# Side-chain swaps on a minibinder for a thioredoxin family protein

The starting design was a 76-residue minibinder that laid its second helix across the target, a thioredoxin family protein from Bacillaceae.

Target sequence: MKQQLSYLILTSFLLTSGCWATEAVTNYPFENEEEQIITVLFSNNHTIQNESSFYDALLEFQQLYPDYDLPLTIVYEDERDIIQYFEITEFPTLLVIDGQTVELRIEGHHGKEDILNKLNSIVPQQM

Starting binder sequence: QIIEINDNNAEEIKEIIYRFVEERASSEGGGEEEEEEENEEARAIILALAYRLYQYLKRRGKRRRFRFFFFLLRFL

Computed backbone of the complex, before any changes:
Amino acid sequence: MKQQLSYLILTSFLLTSGCWATEAVTNYPFENEEEQIITVLFSNNHTIQNESSFYDALLEFQQLYPDYDLPLTIVYEDERDIIQYFEITEFPTLLVIDGQTVELRIEGHHGKEDILNKLNSIVPQQM
Amino acid sequence: QIIEINDNNAEEIKEIIYRFVEERASSEGGGEEEEEEENEEARAIILALAYRLYQYLKRRGKRRRFRFFFFLLRFL
């Protein structure tokens, strides 16, 4: 009787220690609102020349959709926590984030037209 | 590293972009393979500034300047 009660207490103690995630690992790093779309470009000094096509596409996208708000944040390679959160392994990388959901991820060097086509896919179709 | 565009530096940044557009127009006839790569890095830096200036102008309601601004960027 006592020995079985000891096992139940010990087992219950093990079940209550299940906090595995740290706040830094699970915390979304930006402060955009739930309905807000943001764009994040991950940049480093070694691949800046590969970023041109991303800016070209973003600027052309803004000409096509002047009322579509697409604020850009540039994150550099020294922002280790943000890079780790999004699991960034290539530069440049472009994310389009809706609320806290990554809707578009473009990793590495891409041409302007390819990037623009992908950006156009996030816009609701209009006649 | 990130340049925050505000009322104090917006005109200077605009002048930097305009100067780059002017220089690019002057040197277009002599593009070399090495010059193209260095120009592309410089172009990326200028495009980053241009996008940030666009966001600043949009927040400030300077919509009349958008058409001319985008027209100039076509020459980058």

Nothing here was tested at the bench: the structures and all changes in binding are computational predictions.

The binder's second helix ran along a helical stretch of the target, from I48 to Q62. Binder A44, L47 and A48 sat against target S52 and Y55, while binder Y51 lay among target L58, L59 and L72. Nearby, binder R43 formed a salt bridge with target D56, and binder K58 reached the target loop around P66. The third helix added contacts with target L59, Q63 and D67, and the binder's N-terminus rested on Y76 in a target strand.

Each variant was built on the best design so far, called the parent sequence, and compared with it.

## The second helix and the N-terminus

The binder swap L47→Y was predicted to weaken binding sharply. Leucine had nestled against target S52 and Y55, whereas the tyrosine variant could not be placed on the target with confidence. Its contacts were therefore unreliable, but a large, rigid ring may have been too much for the space between the helices.

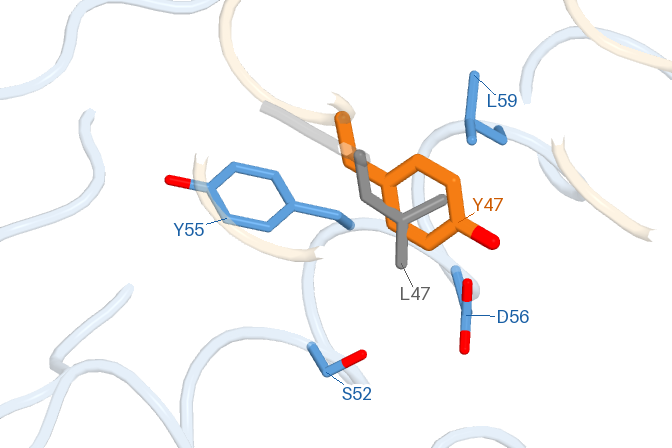
Binder L47→Y near target S52, Y55, D56 and L59, with the old side chain in gray, the new one in orange and target residues in blue. Only one of the repeated predictions is pictured each time, with dashes for its possible hydrogen bonds; only those that persist from model to model count as bonds in the text.

At the binder's N-terminus, I2→N was predicted to strengthen binding. Isoleucine had leaned on target Y76. Asparagine instead lay against target I74 and hydrogen-bonded to its backbone, and binder Q1 gained a backbone hydrogen bond with Y76. An exposed strand edge offers polar backbone groups, which an amide side chain can pair with and a hydrocarbon cannot. This variant became the parent sequence.

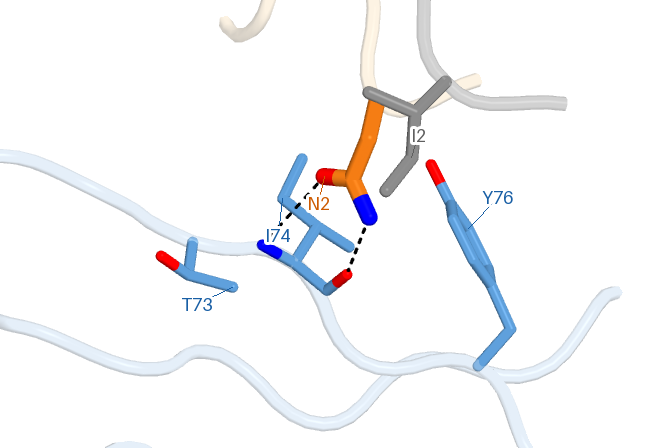
Binder I2→N beside target T73, I74 and Y76.

Next door, Q1→W was predicted to weaken binding. Tryptophan still touched target Y76, as glutamine had, but the backbone hydrogen bond disappeared. The larger ring apparently did not make up for that loss, and Q1 stayed.

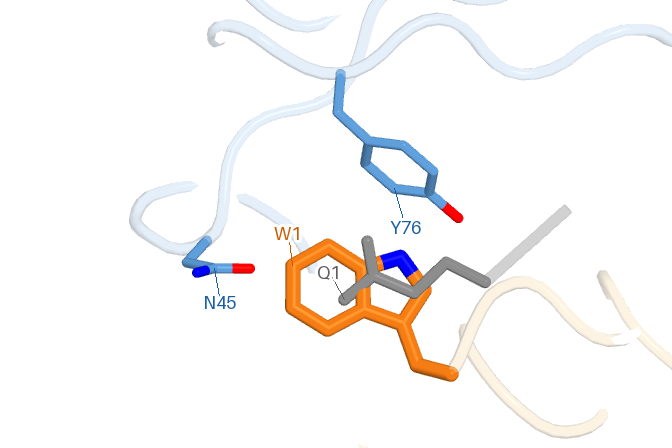
Binder Q1→W with target N45 and Y76.

A steep loss of binding was predicted for L47→F. Leucine's fit against target S52 and Y55 again gave way to a complex with no dependable arrangement. Phenylalanine lacks tyrosine's hydroxyl, so the likely problem with both was the size and shape of the ring.

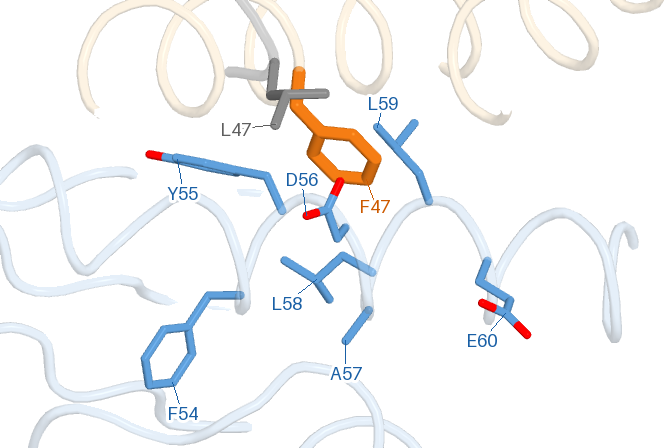
Binder L47→F, with the variant laid onto the earlier design's pose, near target Y55, D56, L58 and L59.

R43→T was also predicted to weaken binding greatly. The binder's arginine had paired with target D56, and with threonine the binder's position became uncertain. Threonine is short, uncharged and less comfortable in a helix, so the lost salt bridge was a plausible cause, though not the only possible one.

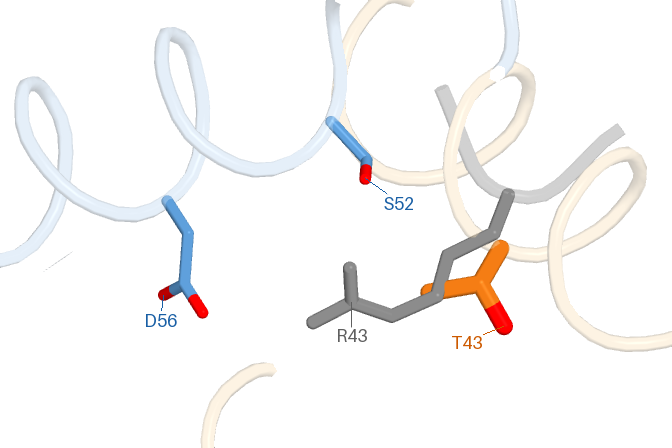
Binder R43→T opposite target S52 and D56.

## The third helix and the patch around target L59

Together, I45→T and F70→M were predicted to weaken binding. Binder position 45 only grazed target I48 with either residue. At position 70, phenylalanine had covered target L59 and Q63, but methionine kept only Q63, and binder A44 also lost touch with target E51. Less cover over L59 may have mattered, although the two swaps could not be judged separately.

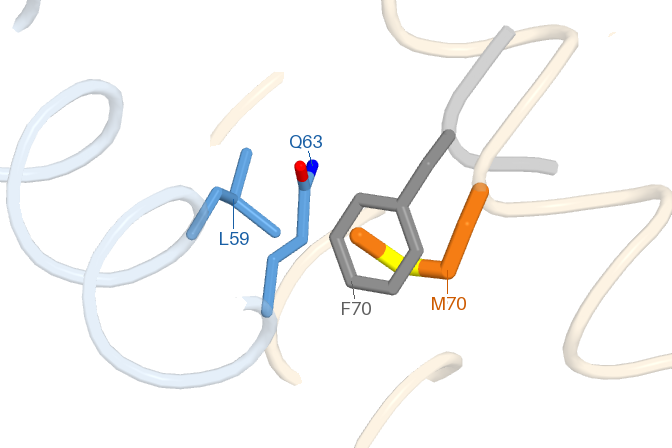
Binder F70→M beside target L59 and Q63.

The pair R52→K and L73→W was predicted to strengthen binding. Lysine settled against target I74, which arginine had only brushed in the parent sequence. Leucine 73 had touched just target L59, while tryptophan spread across D56, L59 and E60 and hydrogen-bonded to D56. An indole suits such a mixed surface, with a broad face for the leucine and an NH for the carboxylate.

Elsewhere, binder L47 and F69 closed onto target L59 and binder A44 met target Y55, although binder E40 lost its backbone hydrogen bond with target S52. The gain belonged to the pair, and both swaps were carried into the new parent sequence.

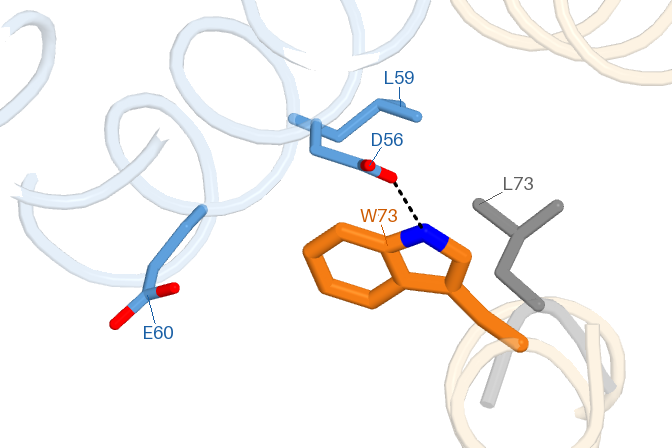
Binder L73→W against target D56, L59 and E60.

W73→S, made alone, was predicted to weaken binding severely. Serine scarcely reached target D56 and left L59 and E60 behind. Binder L47 and F69 came away from L59 too, and the salt bridge from binder R63 to target D67 was lost. The tryptophan thus seemed to support contacts well beyond its own, though this comparison did not show what K52 contributed.

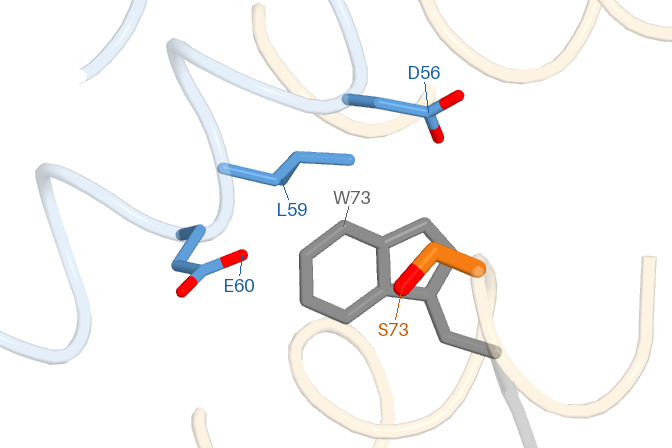
Binder W73→S with target D56, L59 and E60.

## The target loop and the binder helices

With K58→Y, predicted binding became much weaker. The binder's lysine had hydrogen-bonded to target Q62 and to the backbone of P66 and Y68, while tyrosine merely rested on D69. Binder Q55 picked up target P71, but binder F69 lost target L59. A flexible chain with a positive tip probably suited this acidic loop and its backbone carbonyls better than a stiff, neutral ring.

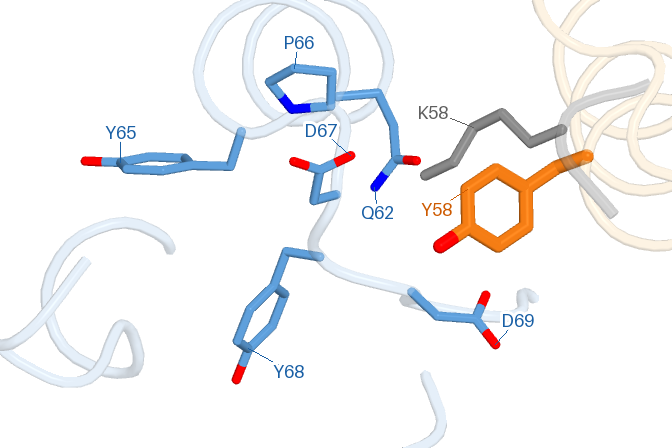
Binder K58→Y near target Q62 and the loop from Y65 to D69.

Combining Y51→V with R63→Y was predicted to weaken binding substantially. Valine kept hydrophobic contact with target L58, L59 and L72 and added Y55, but it gave up Q62 and the hydrogen bond to the L70 backbone. Tyrosine at binder position 63 held nothing steadily, where arginine had engaged target P66 and formed a salt bridge with D67.

Binder Q55 shifted toward target L70 and P71, and both it and binder K58 lost their hydrogen bonds with target Q62. Each swap had removed a polar anchor, so either or both could have been responsible.

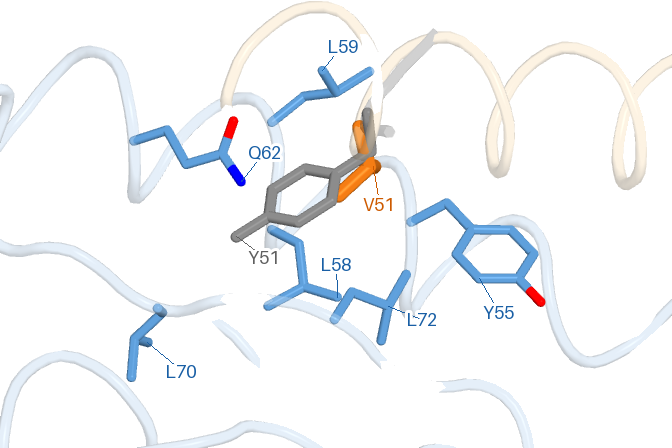
Binder Y51→V among target Y55, L58, L59, Q62, L70 and L72.

In the binder's first helix, K14→L was predicted to leave binding essentially unchanged. Neither residue made lasting contact with the target, which fitted that result, although binder L47 slipped off target S52. The parent sequence kept K14.

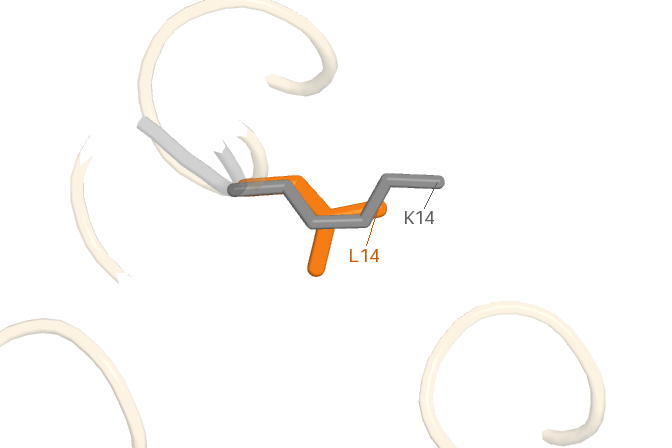
Binder K14→L, with no target residue close enough to be drawn.

## The surface around target I48 and Y55

A44→V with A48→R was predicted to weaken binding markedly. Valine touched the same target residues as alanine, I48, E51, S52 and Y55, but lacked the backbone hydrogen bond with S52. Arginine went well beyond alanine's contact with Y55, forming a salt bridge with target E51, hydrogen-bonding to Y55 and Y76, and reaching I74.

Binder K58 also gained a salt bridge with target D69, while binder L47 lost target L59. The added contacts did not explain the decline. One possibility was that larger side chains disturbed the close approach of the helices.

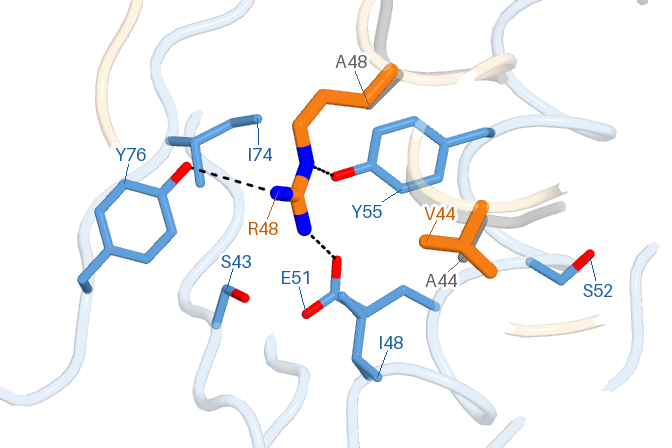
Binder A44→V and A48→R with target I48, E51, S52, Y55, I74 and Y76.

When A44→V was paired with W73→I, the prediction was again weaker binding, though the drop was smaller. Valine once more lacked the hydrogen bond with target S52. Isoleucine retained target L59 but none of tryptophan's hold on D56 and E60, and binder L47 and F69 left L59. Both valine variants had fared worse than the parent sequence, which cast suspicion on A44→V without isolating its effect.

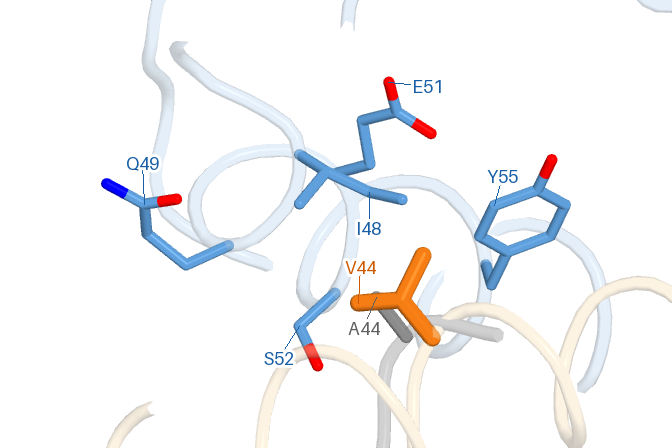
Binder A44→V facing target I48, E51, S52 and Y55.

E41→R together with A48→R made little predicted difference to binding. Binder position 41 traded its contact with target I48 for hydrogen bonds with N45 and Q49. Arginine 48 again paired with target E51 and hydrogen-bonded to Y55 and Y76, now also to S43.

Meanwhile, binder A44, L47 and K52 lost their contacts with target Y55, L59 and I74, respectively, so gains and losses may have cancelled. Arginine at position 48 could evidently be accommodated in this combination, but neither swap was kept.

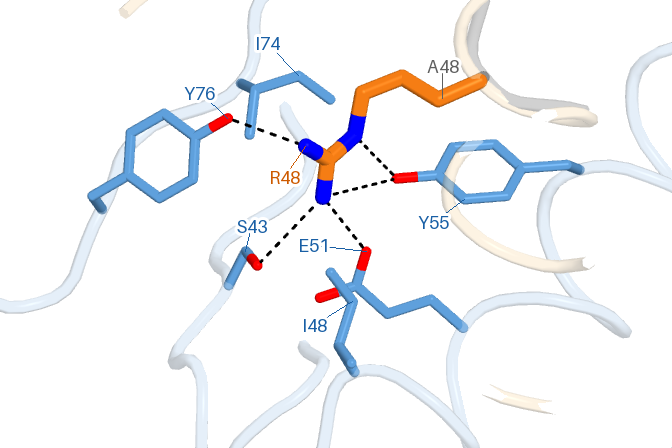
Binder A48→R among target S43, E51, Y55, I74 and Y76.

## Target Q62, the loop and the strand edge

The single swap Y54→T was predicted to weaken binding. Threonine replaced the ring's packing on target Q62 with a hydrogen bond, and binder F66 and F70 also came into contact with Q62. However, binder L47 and F69 lost target L59, and binder K58 lost its bond to the target Y68 backbone. The tyrosine's bulk may have helped hold those neighbouring contacts in place.

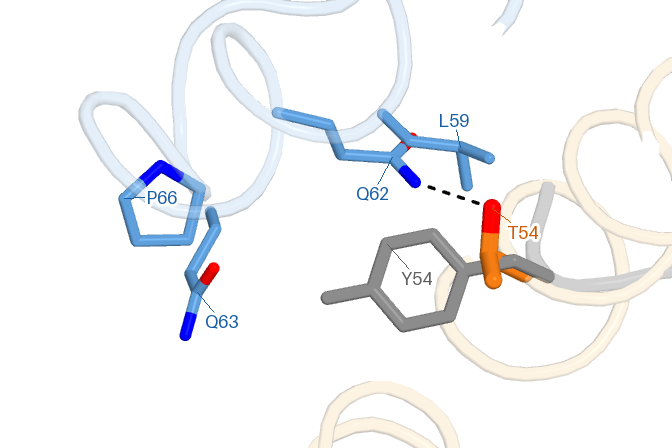
Binder Y54→T near target L59, Q62, Q63 and P66.

Predicted binding held roughly steady with N2→S and K58→R. In this parent sequence, binder N2 only skimmed target I74 and Y76, and serine did the same. Arginine exchanged lysine's hydrogen bonds with target Q62, P66 and Y68 for a salt bridge with D69. Keeping the positive charge may have allowed another way of holding the loop, but the pair offered no advantage and was not adopted.

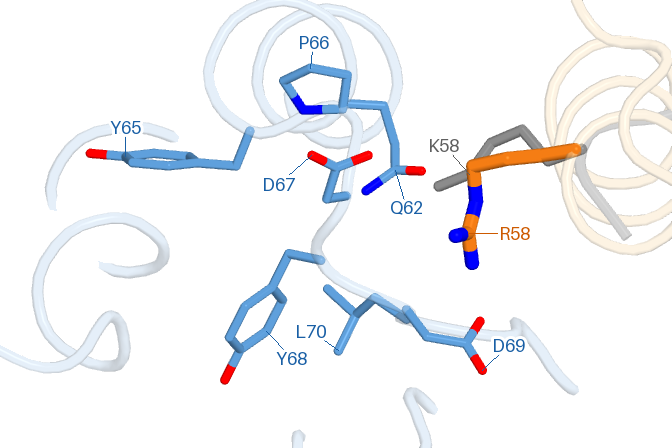
Binder K58→R beside target Q62, P66, Y68 and D69.

Q1→T was predicted to be about neutral for binding. Threonine gave up glutamine's packing on target Y76 but preserved the backbone hydrogen bond. Set beside the tryptophan variant, this suggested that the bond mattered more than side-chain contact here. The parent sequence retained Q1.

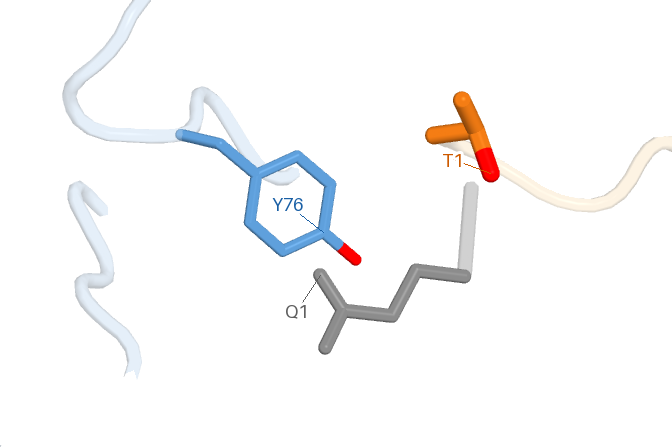
Binder Q1→T at target Y76, with the old binder laid onto the new pose.

For K58→R combined with F70→H, the prediction was far weaker binding. Arginine lost lysine's bonds with target Q62 and Y68, but hydrogen-bonded to the P66 and D67 backbone and paired with D69. Histidine kept target Q63 and lost L59, as methionine had. Because K58→R had been tolerated alongside N2→S, the more polar ring at position 70 was the likelier cause, although it was never tested alone.

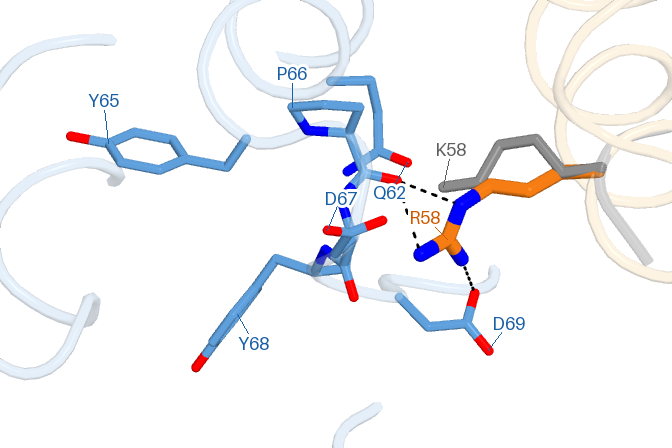
Binder K58→R along target P66, D67, Y68 and D69.

## What the target asked of a binder

The best design carried I2→N, R52→K and L73→W. It was predicted to bind far more strongly than the starting design, and its interface was modelled with confidence.

Final binder sequence: QNIEINDNNAEEIKEIIYRFVEERASSEGGGEEEEEEENEEARAIILALAYKLYQYLKRRGKRRRFRFFFFLWRFL

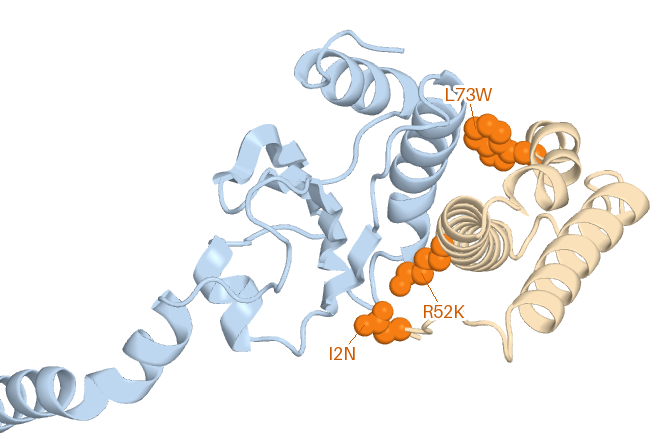
The whole final complex, with the target in pale blue, the binder in pale orange and the side chains that differ from the start as orange spheres.

The predictions favored a hydrophobic cluster around target L59, made by binder L47, Y51, F69, F70 and W73. Position 47 did best with leucine rather than an aromatic ring, and position 73 with a broad side chain that could also hydrogen-bond to target D56. Binder Y54 was preferred to threonine against target Q62. Evidence for Y51, F70 and a small alanine at position 44 came only from paired swaps.

Around that cluster, the predictions favored positive side chains facing the target's acidic residues: binder R43 at D56, K58 or possibly arginine at the loop, and, less certainly, R63 at D67. At the strand edge, they favored a small polar residue at binder position 2 and a backbone hydrogen bond from position 1 to target Y76.

The swaps to avoid, on these predictions, were those that put rings at binder positions 1, 47 or 58, removed the charge at 43, or shrank 54 or 73. New polar contacts brought no predicted gain when they came at the expense of the packing around target L59.